Q: The target is a DUF1643 domain-containing protein from Pseudomonas, or possibly one domain of it.

Its sequence is: MTAIISECGTYRYQLTRPGDMHADKGAALFLMLNPSTADATLDDPTIRRCRAFARAWGCNGITVANLYALRATNPADLWKSFDPVGPENDQYLRHLAREHTDVVCAWGANAQAERAEIVTRLLLGAGARLWCLGTTKDGHPRHPLYVRGDHPLLRWPEVTP

The starting antibody Fv, numbered sequentially along each chain, is: VH: EVQLVQSGAEVKKPGESLKISCKGSGYIFADYFIGWVRQMPGKGLEWMGDIFPLRSYIYYSEKFKVQVTISADKSISTAYLQWSSLKASDTAMYYCARSYTDTFGELAYWGQGTLVTVSS VL: DIVMTQTPLSLSVTPGQPASISCRSSQSLDEDGSDSELHWYLQKPGQSPQLLIYEISNRFEGVPDRFSGSGSGTDFTLKISRVEAEDVGVYYCMQNSGDTLTFGQGTKVEIK

Modelled complex:
Amino acid sequence: MTAIISECGTYRYQLTRPGDMHADKGAALFLMLNPSTADATLDDPTIRRCRAFARAWGCNGITVANLYALRATNPADLWKSFDPVGPENDQYLRHLAREHTDVVCAWGANAQAERAEIVTRLLLGAGARLWCLGTTKDGHPRHPLYVRGDHPLLRWPEVTP
Amino acid sequence: EVQLVQSGAEVKKPGESLKISCKGSGYIFADYFIGWVRQMPGKGLEWMGDIFPLRSYIYYSEKFKVQVTISADKSISTAYLQWSSLKASDTAMYYCARSYTDTFGELAYWGQGTLVTVSS
Amino acid sequence: DIVMTQTPLSLSVTPGQPASISCRSSQSLDEDGSDSELHWYLQKPGQSPQLLIYEISNRFEGVPDRFSGSGSGTDFTLKISRVEAEDVGVYYCMQNSGDTLTFGQGTKVEIK
């Protein structure tokens, strides 16, 4: 398990967790809201949920990236920061989109629409296919903790037939 | 054994503030959603909102969004429901409840309830 | 918000006879394929609510097998195959699809 953290410790751009040795696919890429400041070495409920989904899909672990790289336990603190995105975050997001091809968007209701749109264009421009676990009333991809473990993976944004 | 123990009954006057508590034990408190449910005398159950203590994710029912504040102190495994100015119509039984799993969902483990009486 | 409508609101049952409670949602609970977000509770007189059935049809620990749940979409049913004296109280359905939880208005079950 690894993490890419800025030198000052303020930002986390990437988190990885290993999967089963028998998995047929690479790691599942989840795109979340922002990292927590509680840096326990054990998985929290969100990470456990993501790993369970990835296992069900036959993926070899998970990679987590974020709309905002700022480490903050309370999402409200994102809006008090000068730069919640982080200076290198879009570079890491573009790289990960090219590596993974498929991105599971799961950032929840707390995201701001402008940032979500910027990242969506960035990922599509890098050639990624986007998925979600359902959407909130305002159209944001649901956070994994609000979704049952057997929820189907859906194309997102909805594709025109 | 999962237990939720709520603070004792309260008798208050309109306009007073109040903070009631729900202390969880027998599990990792921060990892589970705690919801608050109101039951007015002789009436049904109404969900007021919930909190995920680890990340301070808080969601309110639209009906209660501006009337109450939900919070938690994970260092003492306690969730709170708070009014800044009580009304007589706030007279009710208030329950806290924890989800069955560490995801948002059904309310499986319930506290004993806190009766709040607001009268002049 | 999703409105949950229970019928009947009151039910008098002879001991040993079956009982059935219906719960209807104002919109489908299986949008996105997650139709397991419907639960049933019993509140016995003077007690806190207790979970009976979670995710439509799963009995919670300690719940007798005379209780069963079924349904999909907008229509859900709780059945008690043989009502006993300890089954008296108010039964609630509850949904948690999306970001909210909504209870039905309750069904009072009495022994006649």

Where does it sit?

A: It covers a helix bearing target Pro45, Arg48 and Arg49, plus loops around target Asn34, Thr73 and Leu145 to Arg148. Every structure here is predicted, and every verdict on binding is computed from those structures, not measured.

Q: The first step is heavy arginine 55 to threonine. What happens?

A: It is predicted to weaken binding greatly. In CDR-H2, the arginine hydrogen-bonds to target Asn34 and the backbones of Asn34, Ala72 and Thr73, and rests against Ser36. With threonine, the antibody has no reliable placement, plausibly because so short a side chain cannot span those loops. The start remains the running best.

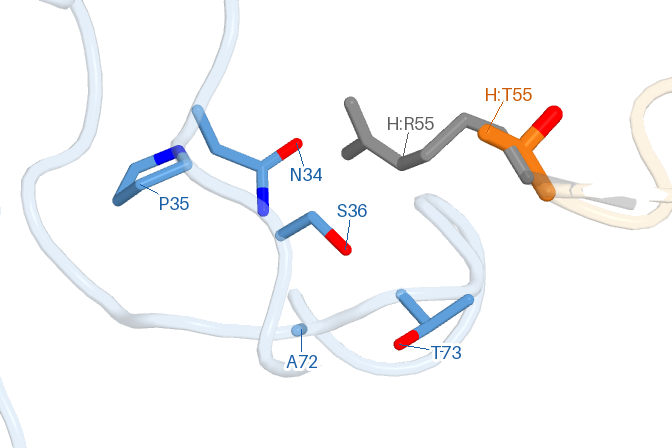
Heavy arginine 55 to threonine is overlaid on the earlier pose, with the old side chain gray, the new one orange, and target residues including Asn34, Ala72 and Thr73 blue. Throughout, dashed lines are the polar contacts of just the one model drawn; the discussion ignores those that don't recur across predictions.

Q: And heavy arginine 55 to glutamine?

A: Predicted binding again weakens sharply, and the complex is uncertain. Glutamine is longer than threonine and donates hydrogen bonds, so polarity alone seems insufficient. These loops probably suit arginine's reach and charged tip, and it stays.

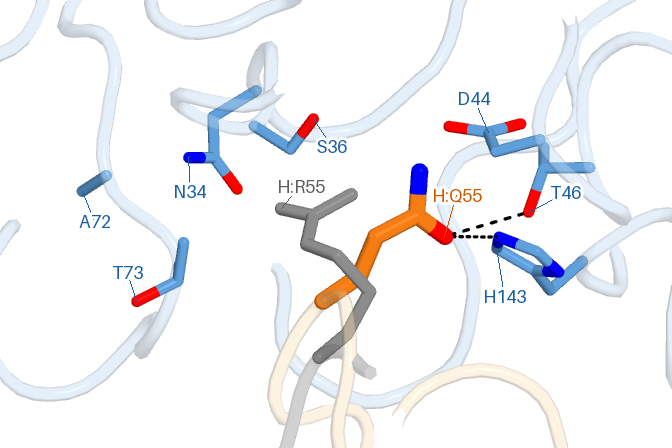
Heavy arginine 55 to glutamine appears with target Asn34, Ser36, Ala72 and Thr73.

Q: What about heavy aspartate 102 to glutamate?

A: This edit is predicted to strengthen binding greatly, giving a new running best. Either acid in CDR-H3 lies against target Pro45 and forms a salt bridge with Arg48. Elsewhere, light Asp32 gains contact with target His151. The extra carbon may let the bridge form with less strain, but the contacts hardly explain so large a gain.

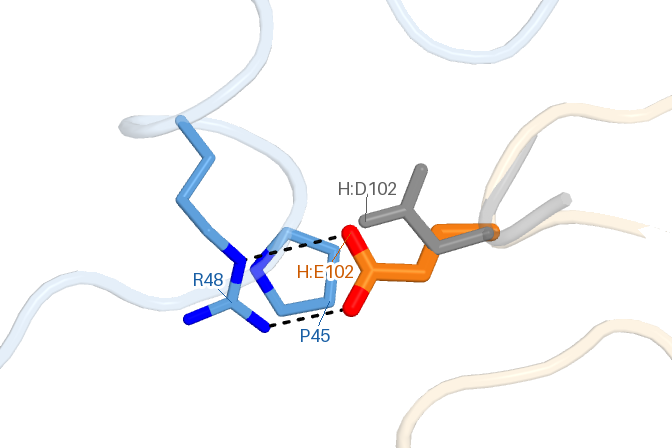
Heavy aspartate 102 to glutamate is shown beside target Pro45 and Arg48.

Q: How do light aspartate 32 to proline and light asparagine 96 to lysine fare together?

A: They are predicted to strengthen binding, and both carry forward. Proline in CDR-L1 gives up the aspartate's contacts with target His151 and Pro152. Lysine in CDR-L3 hydrogen-bonds to the backbone of target Tyr146, where asparagine has no lasting contact.

Light Gly33, light Asp35 and heavy Tyr59 pick up target His151, Val147 and Tyr146, respectively, while light Ser36 loses target Arg148 and heavy Arg55 loses its bond to target Ala72. Lysine's reach may help, but neither edit is tested alone.

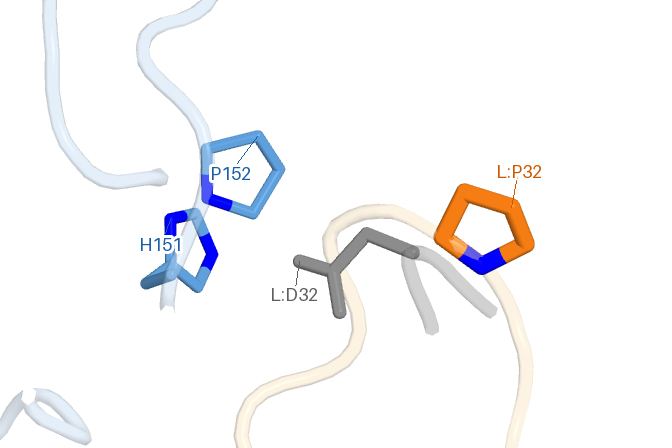
Light aspartate 32 to proline is drawn with target His151 and Pro152.

Q: What does light aspartate 99 to tyrosine do?

A: Binding is expected to weaken greatly, so the edit is dropped. The CDR-L3 aspartate sits against target Tyr146, whereas tyrosine finds no stable partner. The antibody shifts, separating heavy Leu54 from target Asp44, heavy Tyr59 from target Tyr146, and light Glu37 from target Arg148. The ring may be too bulky, or the lost charge may matter.

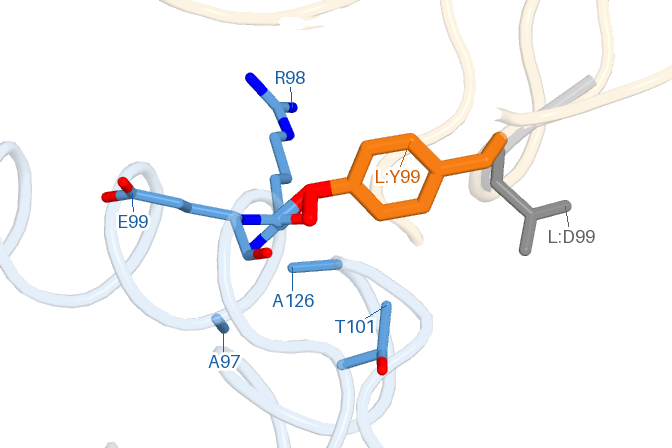
Light aspartate 99 to tyrosine is shown with the old binder laid onto the new pose, near target Ala97, Arg98 and Glu99.

Q: Suppose the step is heavy leucine 54 to threonine with heavy tyrosine 57 to aspartate?

A: That CDR-H2 pair is predicted to weaken binding and is set aside. Threonine loses leucine's contact with target Asp44 and only grazes Thr73. Aspartate trades the ring's packing against target Pro75 and His143 for a hydrogen bond to Asn110. Heavy Arg55 also gains target Pro75 but loses Ser36 and its bond to Thr73. Smaller polar residues may support this loop less well, though their separate effects are unknown.

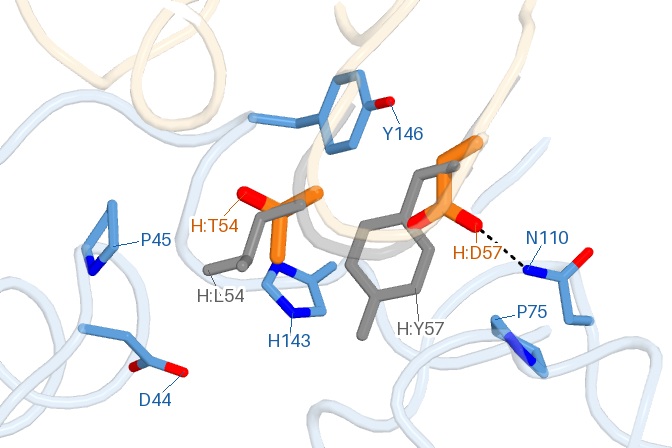
Heavy tyrosine 57 to aspartate and leucine 54 to threonine appear with target Asp44, Pro75, Asn110 and His143.

Q: And light glycine 33 to lysine with light aspartate 99 to glutamate?

A: Modelled binding strengthens, and both join the running best. Glycine's backbone bond to target His151 gives way to a backbone bond to Arg142 and a lysine salt bridge with Glu158. Light Glu99 keeps target Tyr146 and adds a salt bridge with Arg142. Light Pro32 now bonds to target His151, and light Asp35 meets target Arg148. Both edits pair opposite charges, so either could contribute.

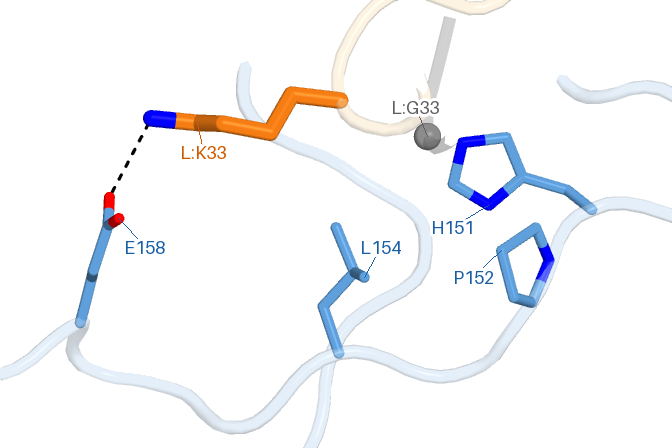
Light glycine 33 to lysine is shown among target His151, Pro152, Leu154 and Glu158.

Q: What comes of heavy serine 56 to phenylalanine?

A: Predicted binding is about the same, so serine stays. Serine only brushes target Asn74, while the ring lies against Thr73 and Asn74. However, heavy Arg55 loses packing with target Thr73, and light Glu37 with target Arg148, which may cancel the benefit.

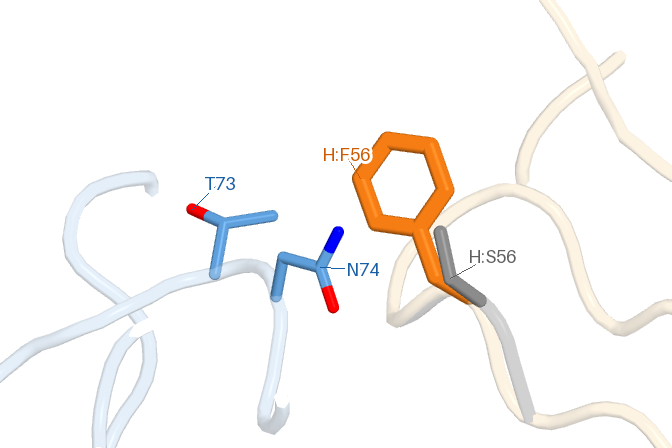
Heavy serine 56 to phenylalanine appears beside target Thr73 and Asn74.

Q: How about heavy tyrosine 59 to phenylalanine plus heavy phenylalanine 104 to methionine?

A: Together they are predicted to weaken binding, and neither is kept. Heavy position 59 in CDR-H2 still touches target Ala109 and Tyr146. Heavy position 104 in CDR-H3 retains its backbone bond to target Leu145 and its packing against Tyr146. These unchanged contacts do not explain the loss, though the missing hydroxyl or ring could matter.

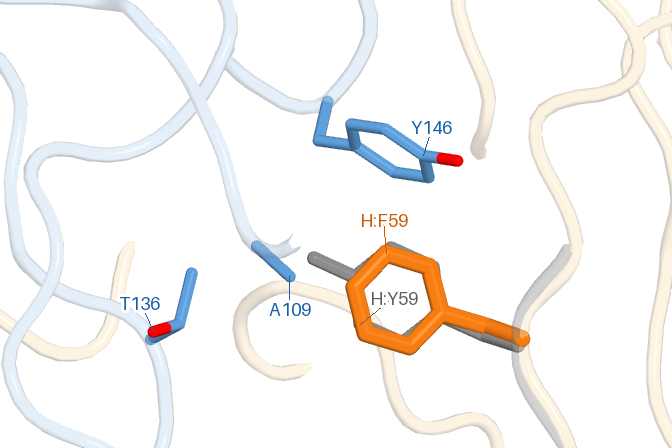
Heavy tyrosine 59 to phenylalanine is drawn with target Ala109, Thr136 and Tyr146.

Q: What follows from light glutamate 37 to glutamine and light glutamate 99 to phenylalanine?

A: A large weakening is predicted, leaving the running best unchanged. Beforehand, light Glu37 in CDR-L1 lies against target Arg148, and light Glu99 pairs with target Arg142. Afterwards, the antibody cannot be placed with confidence. Removing acids that face arginines probably hurts. The result also echoes tyrosine at light 99, though the glutamine may share responsibility.

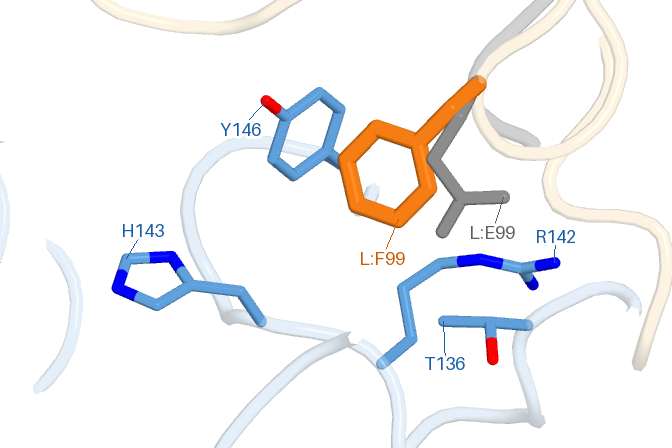
Light glutamate 99 to phenylalanine is overlaid on the earlier pose beside target Arg142, His143 and Tyr146.

Q: And heavy aspartate 31 to tryptophan?

A: This is predicted to weaken binding severely, so aspartate remains. From CDR-H1 it touches target Pro45 and forms a salt bridge with Arg48, as heavy Glu102 does. Tryptophan yields no trustworthy pose, perhaps because it removes the charge while crowding the helix.

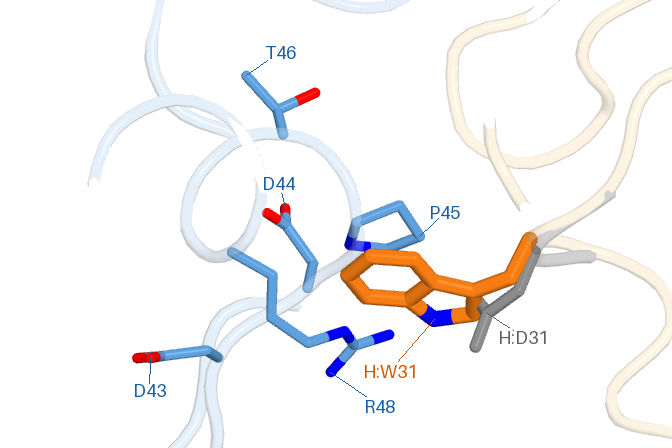
Heavy aspartate 31 to tryptophan is overlaid on the earlier pose near target Asp44, Pro45 and Arg48.

Q: What about heavy glutamate 102 to phenylalanine with light glycine 98 to glutamate?

A: Computed binding is far weaker, and both are discarded. Phenylalanine cannot replace the salt bridge to target Arg48. In CDR-L3, glutamate adds bulk where glycine just skims target Arg142 and Tyr146. The lost bridge is a likely cause, but the variant's placement is uncertain and the edits are not separated.

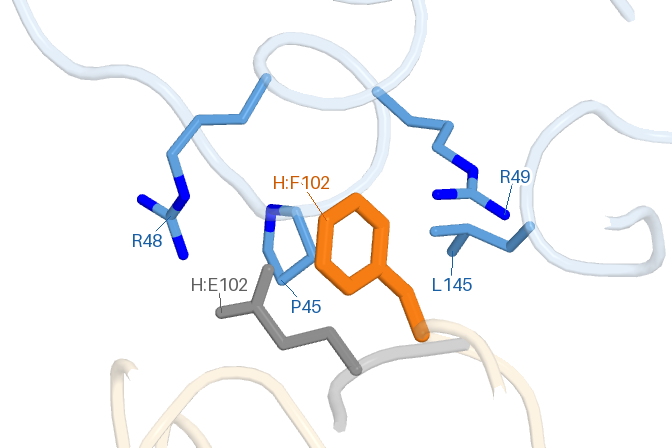
Heavy glutamate 102 to phenylalanine appears with target Pro45, Arg48, Arg49 and Leu145.

Q: How does heavy phenylalanine 33 to valine fare?

A: Valine is predicted to weaken binding, so the CDR-H1 ring stays. It covers target Leu145 and Tyr146, while valine scarcely reaches Tyr146. Light Pro32 and Lys33 lose their backbone bonds too. New contacts, including a hydrogen bond from heavy Thr103 to target Arg49, apparently do not make up for these losses.

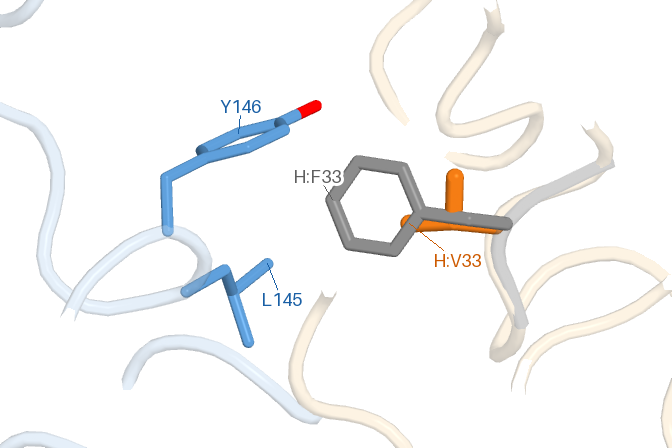
Heavy phenylalanine 33 to valine is shown against target Leu145 and Tyr146.

Q: What does light proline 32 to serine change?

A: Expected binding hardly moves, and proline is retained. Serine loses the backbone bond to target His151 and only brushes Leu154, while light Glu37 leaves target Arg148. That suggests some tolerance at this position.

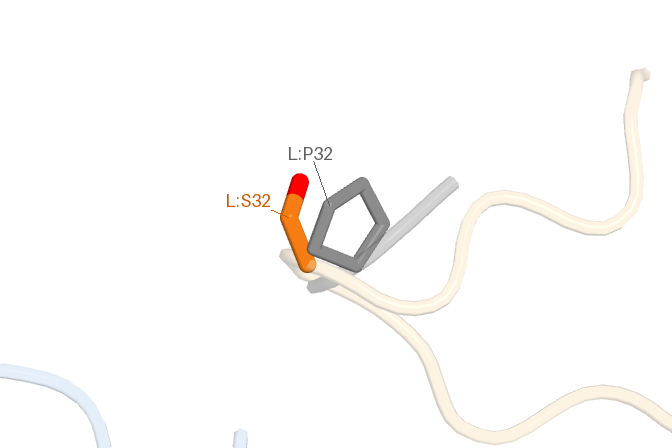
Light proline 32 to serine is shown with no target residue close enough to draw.

Q: And light glutamate 55 to aspartate?

A: Predicted binding stays about level, so the edit is not adopted. The CDR-L2 glutamate has no consistent contact, whereas aspartate forms a salt bridge with target Arg148. That arginine already has light Asp35 and Glu37 nearby, so another acid may add little.

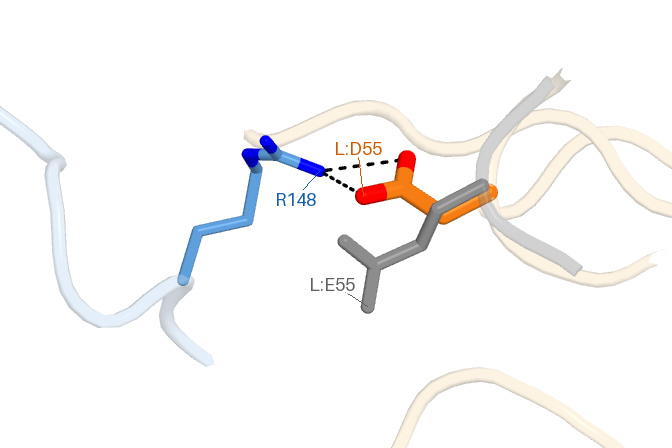
Light glutamate 55 to aspartate appears beside target Arg148.

Q: Which design ranks best overall?

A: The one combining heavy Glu102 with light Pro32, Lys33, Lys96 and Glu99. Its interface is confidently modelled, and it is predicted to bind far more strongly than the start.

Its sequence is: VH: EVQLVQSGAEVKKPGESLKISCKGSGYIFADYFIGWVRQMPGKGLEWMGDIFPLRSYIYYSEKFKVQVTISADKSISTAYLQWSSLKASDTAMYYCARSYTETFGELAYWGQGTLVTVSS VL: DIVMTQTPLSLSVTPGQPASISCRSSQSLDEPKSDSELHWYLQKPGQSPQLLIYEISNRFEGVPDRFSGSGSGTDFTLKISRVEAEDVGVYYCMQKSGETLTFGQGTKVEIK

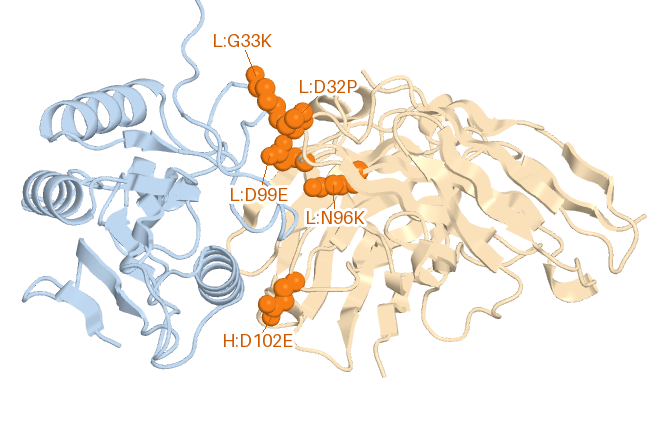
The whole final complex shows the target in pale blue, the binder in pale orange, and side chains that differ from the start as orange spheres.

Q: What does this target want from a binder?

A: The predictions favor acids at heavy 31 and 102 facing target Arg48, with glutamate preferred at 102, and arginine at heavy 55 reaching the target's loop backbones. They favor heavy Phe33 over target Leu145 and Tyr146. Paired edits give less direct support for heavy Tyr57, Tyr59 and Phe104, and for light Lys33, Lys96 and Glu99 facing target Glu158, the Tyr146 backbone and Arg142, respectively.

They argue against shortening heavy Arg55, shrinking heavy Phe33, or replacing the interface acids with aromatic rings. An added contact, even a salt bridge, does not by itself mean stronger predicted binding.